# An antibody against the strand surface of MJ0241

The antibody Fv studied here covers a set of strands and the adjoining tail of MJ0241, an uncharacterized protein from Methanocaldococcus jannaschii. This surface mixes aromatic and aliphatic side chains with glutamates and lysines. Nothing has been assayed: all structures and effects on binding are a model's predictions.

Target: MKVVGLTKKIMEHLKEPITIKELAKKLNMHPKNLDVKIRVLRDLGLVETKKGRNGGVRLTKEGLYLLEKGEITLGSLKLQIVAKDRIGLLADITSRISKIGGNITSTVLEREGDEVIIYLVVENVDKDEIKNTLEDVVEKISILW

Starting design: VH: QVQLQESGPGLVKPSETLSLTCTVSGFSISKGMKHWVRQAPGKGLEWLGVILPAMGAGYNTPFTSRLTISVDTSKNQFSLKLSSVTAADTAVYYCARQGITSFDHWGQGTLVTVSS VL: EIVLTQSPDFQSVTPKEKVTITCRASQSVRKFLHWYQQKPDQSPKLLIKHATTLVSGIPSRFSGSGSGTDFTLTINSLEAEDAATYYCQQSWEFPPTFGQGTKLEIK

Co-folded model of the target and the binder:
Amino acid sequence: MKVVGLTKKIMEHLKEPITIKELAKKLNMHPKNLDVKIRVLRDLGLVETKKGRNGGVRLTKEGLYLLEKGEITLGSLKLQIVAKDRIGLLADITSRISKIGGNITSTVLEREGDEVIIYLVVENVDKDEIKNTLEDVVEKISILW
Amino acid sequence: QVQLQESGPGLVKPSETLSLTCTVSGFSISKGMKHWVRQAPGKGLEWLGVILPAMGAGYNTPFTSRLTISVDTSKNQFSLKLSSVTAADTAVYYCARQGITSFDHWGQGTLVTVSS
Amino acid sequence: EIVLTQSPDFQSVTPKEKVTITCRASQSVRKFLHWYQQKPDQSPKLLIKHATTLVSGIPSRFSGSGSGTDFTLTINSLEAEDAATYYCQQSWEFPPTFGQGTKLEIK
Repeated sequence: MKVVGLTKKIMEHLKEPITIKELAKKLNMHPKNLDVKIRVLRDLGLVETKKGRNGGVRLTKEGLYLLEKGEITLGSLKLQIVAKDRIGLLADITSRISKIGGNITSTVLEREGDEVIIYLVVENVDKDEIKNTLEDVVEKISILW
Repeated sequence: QVQLQESGPGLVKPSETLSLTCTVSGFSISKGMKHWVRQAPGKGLEWLGVILPAMGAGYNTPFTSRLTISVDTSKNQFSLKLSSVTAADTAVYYCARQGITSFDHWGQGTLVTVSS
Repeated sequence: EIVLTQSPDFQSVTPKEKVTITCRASQSVRKFLHWYQQKPDQSPKLLIKHATTLVSGIPSRFSGSGSGTDFTLTINSLEAEDAATYYCQQSWEFPPTFGQGTKLEIK
């Protein structure tokens, strides 16, 4: 994961506990997209949940260290996507990936009949974030090797 | 007129490297996933791996240490190398093309026997 | 990875009978299930893609049904040339996987 762009912005607001609802409002993000990104950061040991009345999400010591140090880079995801062809399909997919901070480095698109298969290489996002943002606009998402 | 054809030696000695080439025609080798599948005598189909030039090669887990799949786009060919072979690697080897998600075209297959 | 279990493993059949072969997936593969026919000493041939779509050039006596985890290949009036081994294959999740095969023989 790179500590740049959207991820850096999120982490900068997590120096003190904050709820996902409040953070989504501050960042003008859809709460569902933010929740998935927080889950990824938690799985990496970079954020933690504090329970209780003044609870929320905050950086761990490790998370704060990486924010101050600079960059870490996630590996890339190789995706296979199948969808019904339509006007604006590719634009919708790429816009959704961009909104969650994904960087698309390769695109191959092939058609057969009314179906499209799209192969993408995407950086800076996790597989669960991709599935979450695309699940209602495509027939299939497969994470490749 | 999509066609795939396997070629290579039919006999390989144990511990050596099995090397096969699939020559394609009727479609651009740069498009779609291309697969290798094998079938031991009297047994079912076993998927080995895949290549898409823009994304590289992916392998079935048991083969990750021994298998290399590569492509030569200038020759319309993709290739398989399987190192350190044993009698268990004796099989008919198929190359296949993926359409949207199914294997819609297959080569005729080539028998490779691993024997001293 | 997704396991596909075919039933039966073997079936001896009489011409003109209806034949049914099943494929059960260990988790949902939606419609991303395909059927292949392999005659002796031949390469596999795609019959049915995406559970139900008959491939061009395949006789209409072949049909596929199901979605999710339970799939069926049907041969409505068996012909002698249909003696073969039949495989299902899923493409929902990497890596692709095959069923163990169903061998049909003519009585």

Numbering runs sequentially along each chain, without an antibody scheme. Binder residues are marked heavy or light; all others belong to the target.

## 1. Heavy 100 and 101

The first mutant combines I to K at heavy position 100 with T to I at 101, and is predicted to bind far worse than the start. Both lie in CDR-H3, the third heavy-chain binding loop. Heavy I100 touches target V82, E112 and I117; lysine gives up V82 and hydrogen-bonds to the R111 backbone. Heavy I101 presses against E112 and I117, whereas threonine made little contact. Crowding is plausible, but neither replacement is isolated, and both are dropped.

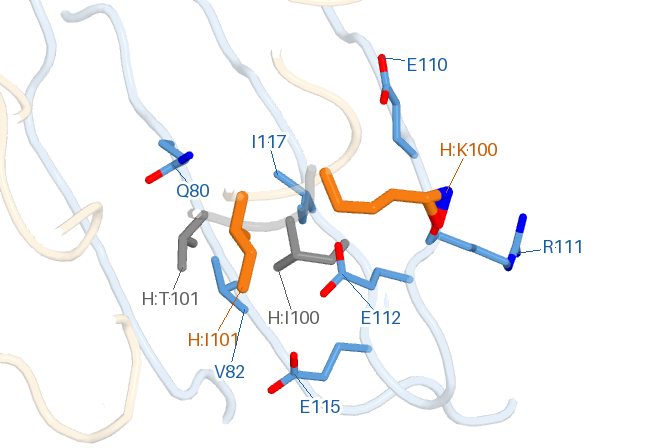
Heavy I100 to K and T101 to I near target Q80, V82, E110, R111, E112, E115 and I117, with old side chains gray, new ones orange and target residues blue. Throughout, dashed lines are the polar contacts of just the one model drawn; the description keeps to bonds found in a majority of the models.

## 2. Heavy 55 and 99

With M to L at heavy position 55 and G to K at 99, the design is predicted to bind slightly better. In CDR-H2, leucine keeps methionine's contacts with target K78, Y119, V121 and W145, losing only L144. In CDR-H3, lysine reaches E112, where glycine had no lasting partner. Either could be responsible, and both are carried forward.

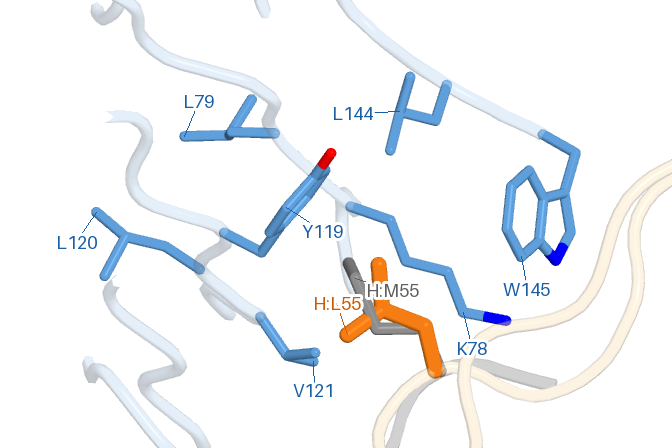
Heavy M55 to L among target K78, L79, Y119, L120, V121, L144 and W145.

## 3. Heavy 100

Changing I to G at heavy position 100 makes predicted binding slightly better. Contacts with target V82, E112, E115 and I117 give way to a backbone hydrogen bond to E110. Removing the side chain may let the loop's backbone settle against this strand. Glycine is kept.

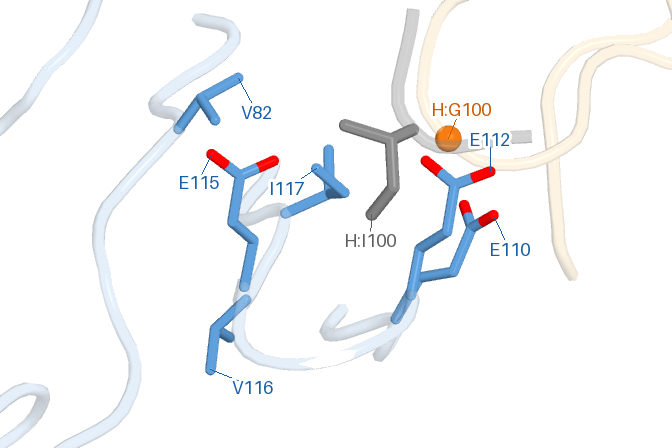
Heavy I100 to G beside target V82, E110, E112, E115, V116 and I117.

## 4. Heavy 34

The mutant with K to S at heavy position 34 is predicted to bind slightly better and becomes the best design so far. Neither CDR-H1 residue steadily touches the target, so the effect is probably indirect. Heavy K99 gains a salt bridge to target E110 and a hydrogen bond to the R111 backbone, while heavy L52 meets V108.

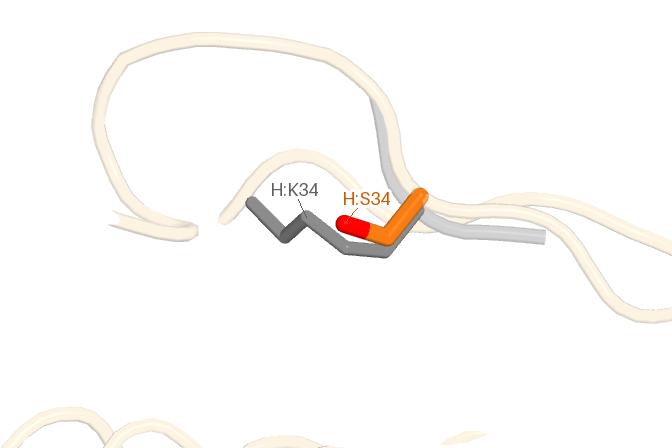
Heavy K34 to S, with no target residue near enough to draw.

## 5. Heavy 55 and 57

Pairing L to D at heavy position 55 with A to M at 57 gives far worse predicted binding. Aspartate loses leucine's hold on target K78, Y119, V121 and W145, and methionine lacks alanine's backbone hydrogen bond to W145. A carboxylate probably suits this largely nonpolar patch poorly, though added bulk at heavy 57 may share the blame.

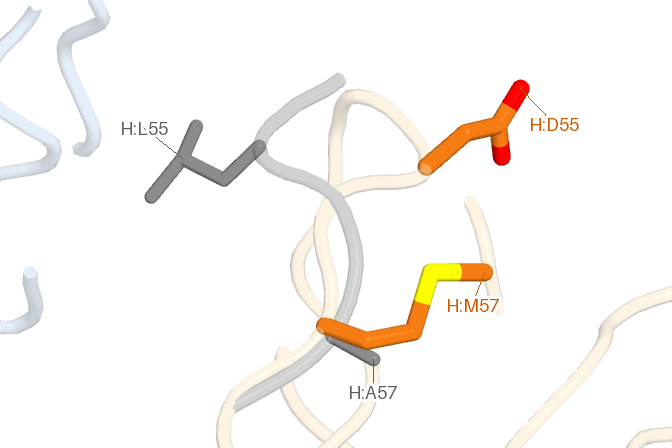
Heavy L55 to D and A57 to M, with the old binder overlaid on the new pose and no target residue near enough to draw.

## 6. Heavy 50 and 98

V to D at heavy position 50 plus Q to L at 98 leaves predicted binding about the same. Valine's contact with target W145 disappears, as does glutamine's hydrogen bond to Y119. New backbone hydrogen bonds, from heavy A54 to S106 and light W92 to S142, may compensate. Neither replacement is kept.

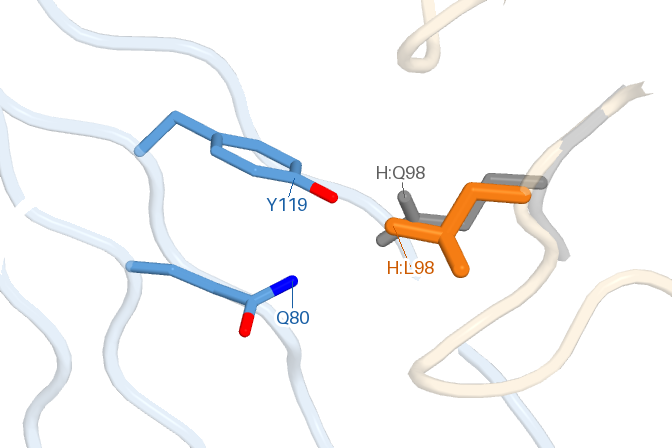
Heavy Q98 to L near target Q80 and Y119.

## 7. Heavy 55

After L to F at heavy position 55, the design is predicted to bind about equally well. The ring retains leucine's partners and adds target V108 and L120, with a backbone hydrogen bond to W145. Heavy L52 loses V108, however, so some contact is merely traded. Leucine stays.

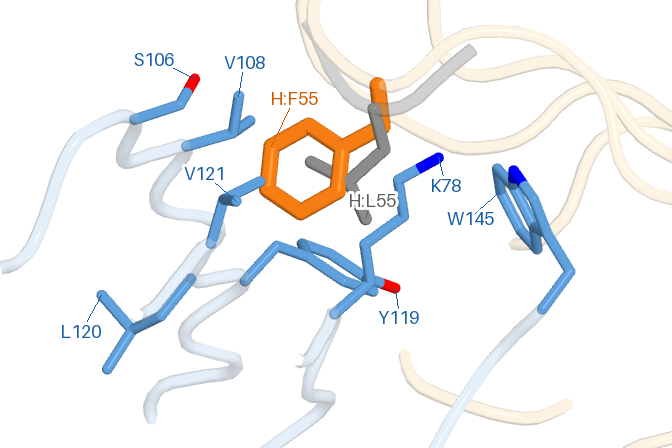
Heavy L55 to F among target K78, S106, V108, Y119, L120, V121 and W145.

## 8. Heavy 55

L to Y at heavy position 55 brings no clear change in predicted binding. Tyrosine adds hydrogen bonds to target S106 and the backbones of Y119 and L120, while heavy K99 and light W92 lose bonds elsewhere. The gains may only offset those losses and the cost of taking a hydroxyl out of water.

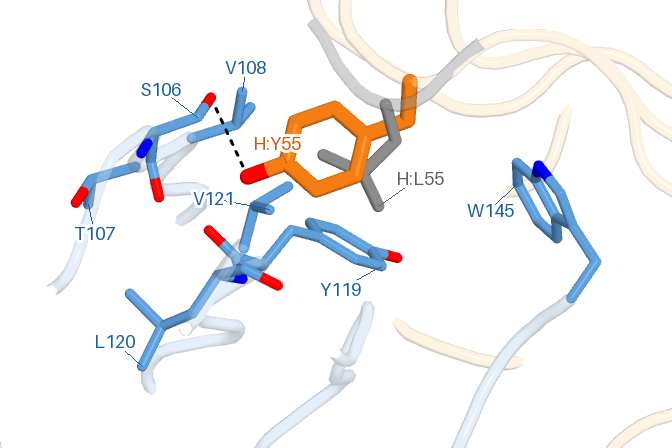
Heavy L55 to Y among target S106, T107, V108, Y119, L120, V121 and W145.

## 9. Heavy 101 and light 32

This mutant carries T to V at heavy position 101 and F to W at light position 32, and is predicted to bind much like the best design so far. Valine, like threonine, only grazes the target. In CDR-L1, tryptophan lies against V82 and K140 as phenylalanine does. Neither is retained.

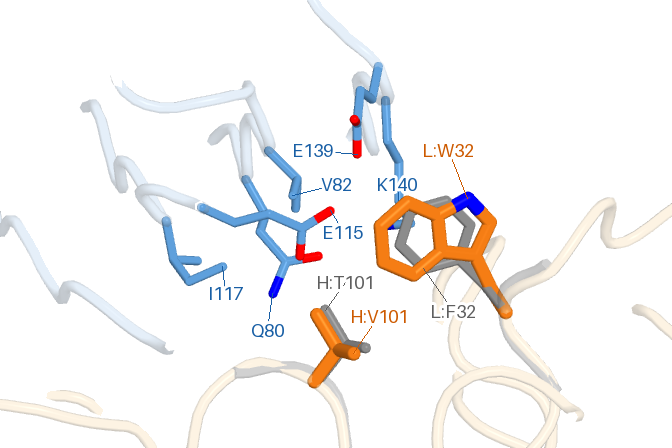
Light F32 to W and heavy T101 to V near target Q80, V82, E115, I117, E139 and K140.

## 10. Heavy 99

With K to Y at heavy position 99, predicted binding holds level. The salt bridge to target E110 goes, but tyrosine rests against E110 and E112 and keeps the hydrogen bond to the R111 backbone. Surface contact apparently can stand in for charge pairing. Lysine remains.

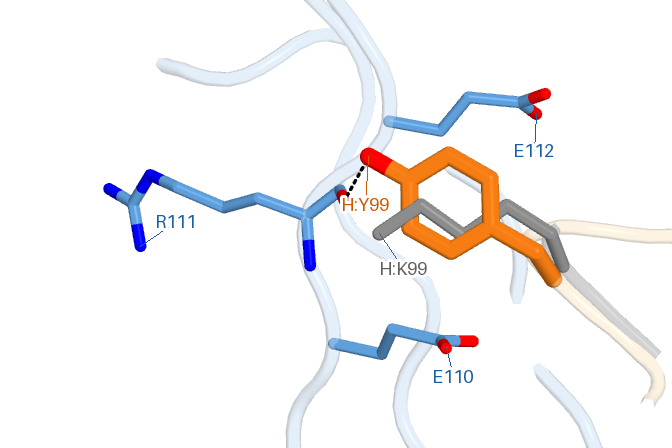
Heavy K99 to Y beside target E110, R111 and E112.

## 11. Light 94

The replacement F to V at light position 94 yields a design predicted to bind worse. This CDR-L3 phenylalanine spans target L144 and W145, whereas valine reaches only L144. The shorter side chain seems unable to cover the tail's tryptophan, and it is discarded.

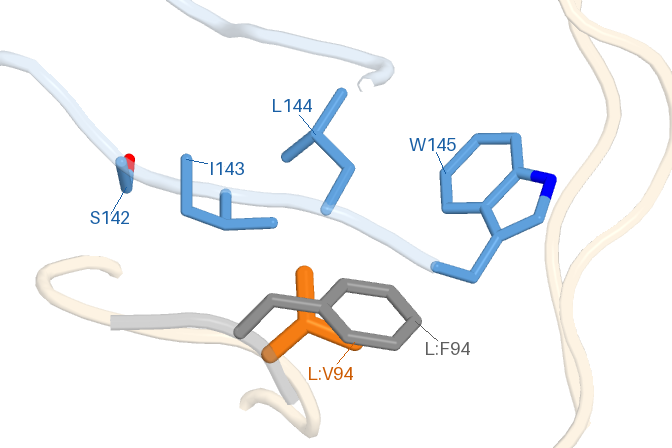
Light F94 to V beside target S142, I143, L144 and W145.

## 12. Light 32

On its own, F to W at light position 32 leaves predicted binding essentially unchanged. Both rings touch target V82 and K140, suggesting that the larger one finds little more to cover. It is not adopted.

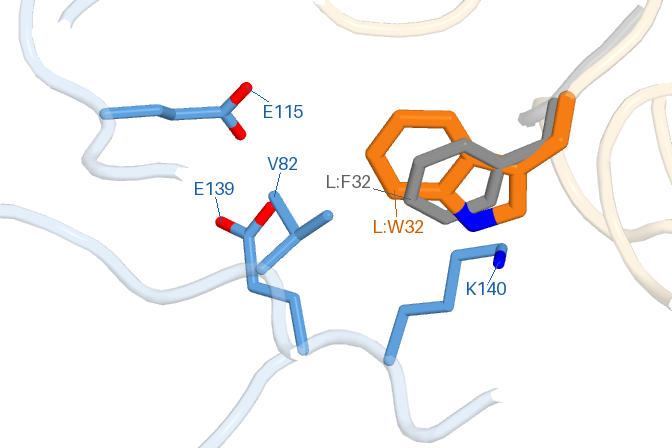
Light F32 to W near target V82, E115, E139 and K140.

## 13. Light 31 and 32

Together, K to R at light position 31 and F to Y at 32 give slightly better predicted binding, and both are kept. Arginine preserves the salt bridge to target E115, loses that to E139, and avoids lysine's closeness to the positive K84. Tyrosine keeps K140 but leaves V82. Reduced repulsion could contribute, though the replacements cannot be credited separately.

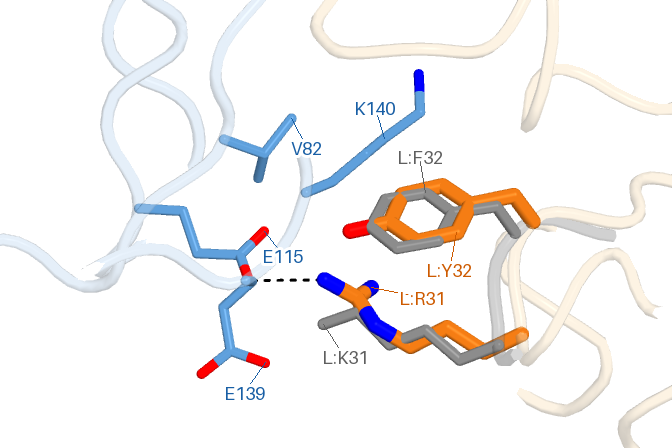
Light K31 to R and F32 to Y near target V82, E115, E139 and K140.

## 14. Heavy 100

A mutant with G to S at heavy position 100 is predicted to bind about the same. Serine preserves the backbone hydrogen bond to target E110 and also touches E112, so a small side chain appears to fit. Glycine stays.

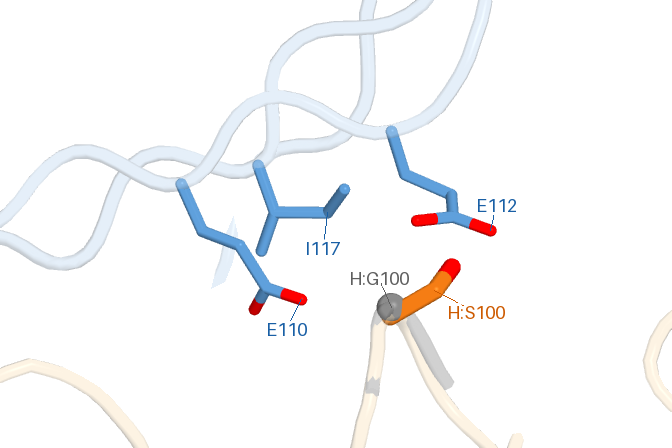
Heavy G100 to S beside target E110, E112 and I117.

## 15. Heavy 55 and light 31

Combining L to F at heavy position 55 with R to N at light position 31 hardly alters predicted binding. Phenylalanine extends to target S106 and L120, while asparagine forfeits the E115 salt bridge. Light R30 forms a bridge to E139, possibly making up the loss. Both replacements are set aside.

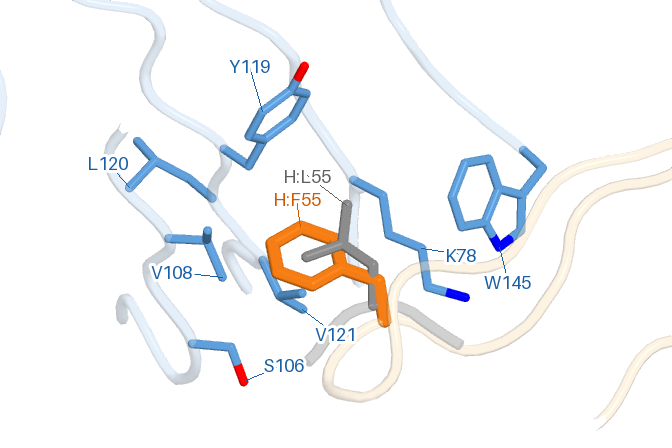
Heavy L55 to F among target K78, S106, V108, Y119, L120, V121 and W145.

## 16. Heavy 54 and 100

With A to S at heavy position 54 and G to V at 100, the design is predicted to bind far worse. Serine, like alanine, only skims target S106, V108 and V121. Valine meets E112 and I117 but loses the backbone bond to E110, and light R31 and light K49 lose their salt bridges. Its branching may displace the loop, although the earlier isoleucine was only slightly behind glycine, so branching alone cannot explain so large a drop.

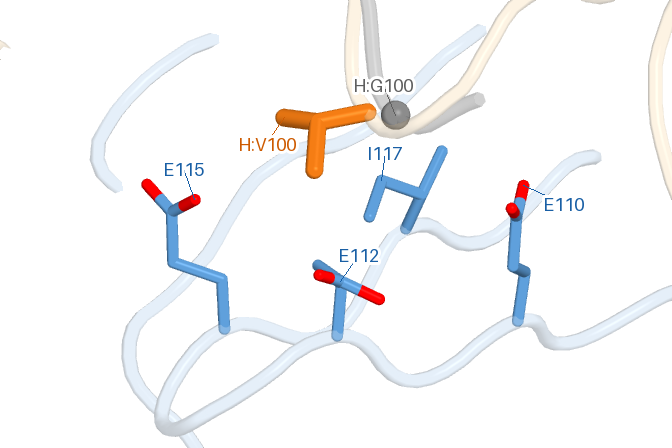
Heavy G100 to V beside target E110, E112, E115 and I117.

## 17. Heavy 52 and light 49

L to Y at heavy position 52 comes with K to H at light position 49, and predicted binding is far worse. Tyrosine keeps target Y119 and trades V108 for a hydrogen bond to E110, while nearby heavy L55 loses packing against K78 and V121. In the framework, histidine loses lysine's salt bridge to E112. Disturbed packing, lost charge pairing or both could be responsible.

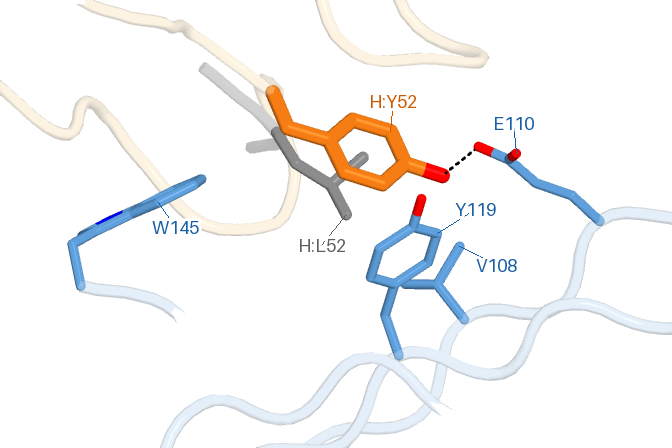
Heavy L52 to Y near target V108, E110, Y119 and W145.

## 18. Heavy 99

Changing K to D at heavy position 99 gives a mutant predicted to bind slightly worse. A negative charge now faces target E110 in place of a salt bridge, and heavy G100 loses its backbone bond to that glutamate. Repulsion is a likely cause, and lysine is retained.

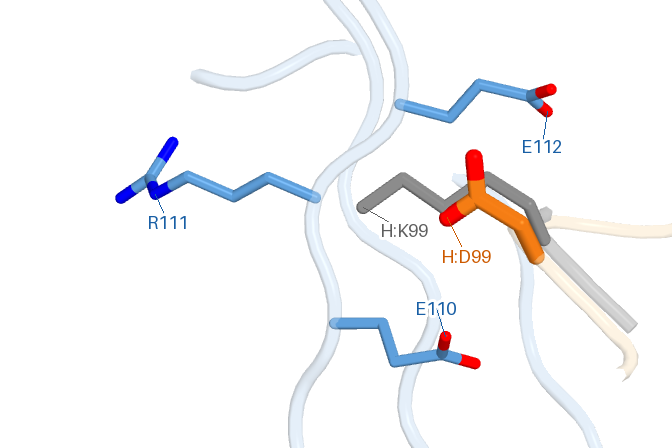
Heavy K99 to D beside target E110, R111 and E112.

## What the target wants from a binder

The best design overall is mutant 13, carrying heavy S34, L55, K99 and G100 with light R31 and Y32. Although each step is slight, it is predicted to bind far better than the start, with a confidently modelled interface.

Final design: VH: QVQLQESGPGLVKPSETLSLTCTVSGFSISKGMSHWVRQAPGKGLEWLGVILPALGAGYNTPFTSRLTISVDTSKNQFSLKLSSVTAADTAVYYCARQKGTSFDHWGQGTLVTVSS VL: EIVLTQSPDFQSVTPKEKVTITCRASQSVRRYLHWYQQKPDQSPKLLIKHATTLVSGIPSRFSGSGSGTDFTLTINSLEAEDAATYYCQQSWEFPPTFGQGTKLEIK

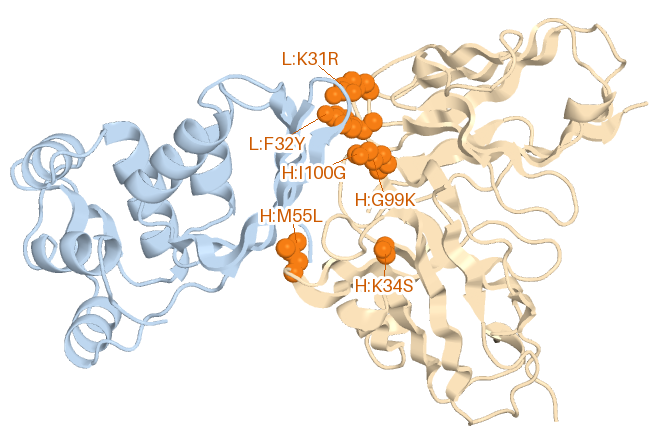
The whole final complex, with the target pale blue, the binder pale orange and side chains that differ from the start as orange spheres.

The predictions favor nonpolar cover over target Y119, V121, L144 and W145, supplied by heavy M33, L52 and L55 and light F94. Leucine, phenylalanine and tyrosine serve about equally at heavy 55, so more contact need not mean improvement. Beside target K140, light 32 and 92 supply aromatic rings.

Along the acidic stretch of target E110, E112 and E115, the predictions favor glycine or serine at heavy 100 and lysine or tyrosine at heavy 99. Light K49 and light R31 supply salt bridges, though the latter appears replaceable. Heavy S34 seems to help indirectly.

The predictions argue against aspartate at heavy 99 and valine at light 94. On the less certain evidence of paired replacements, they also discourage bulky or branched residues at heavy 100, heavy D55 with heavy M57, and heavy Y52 with light H49.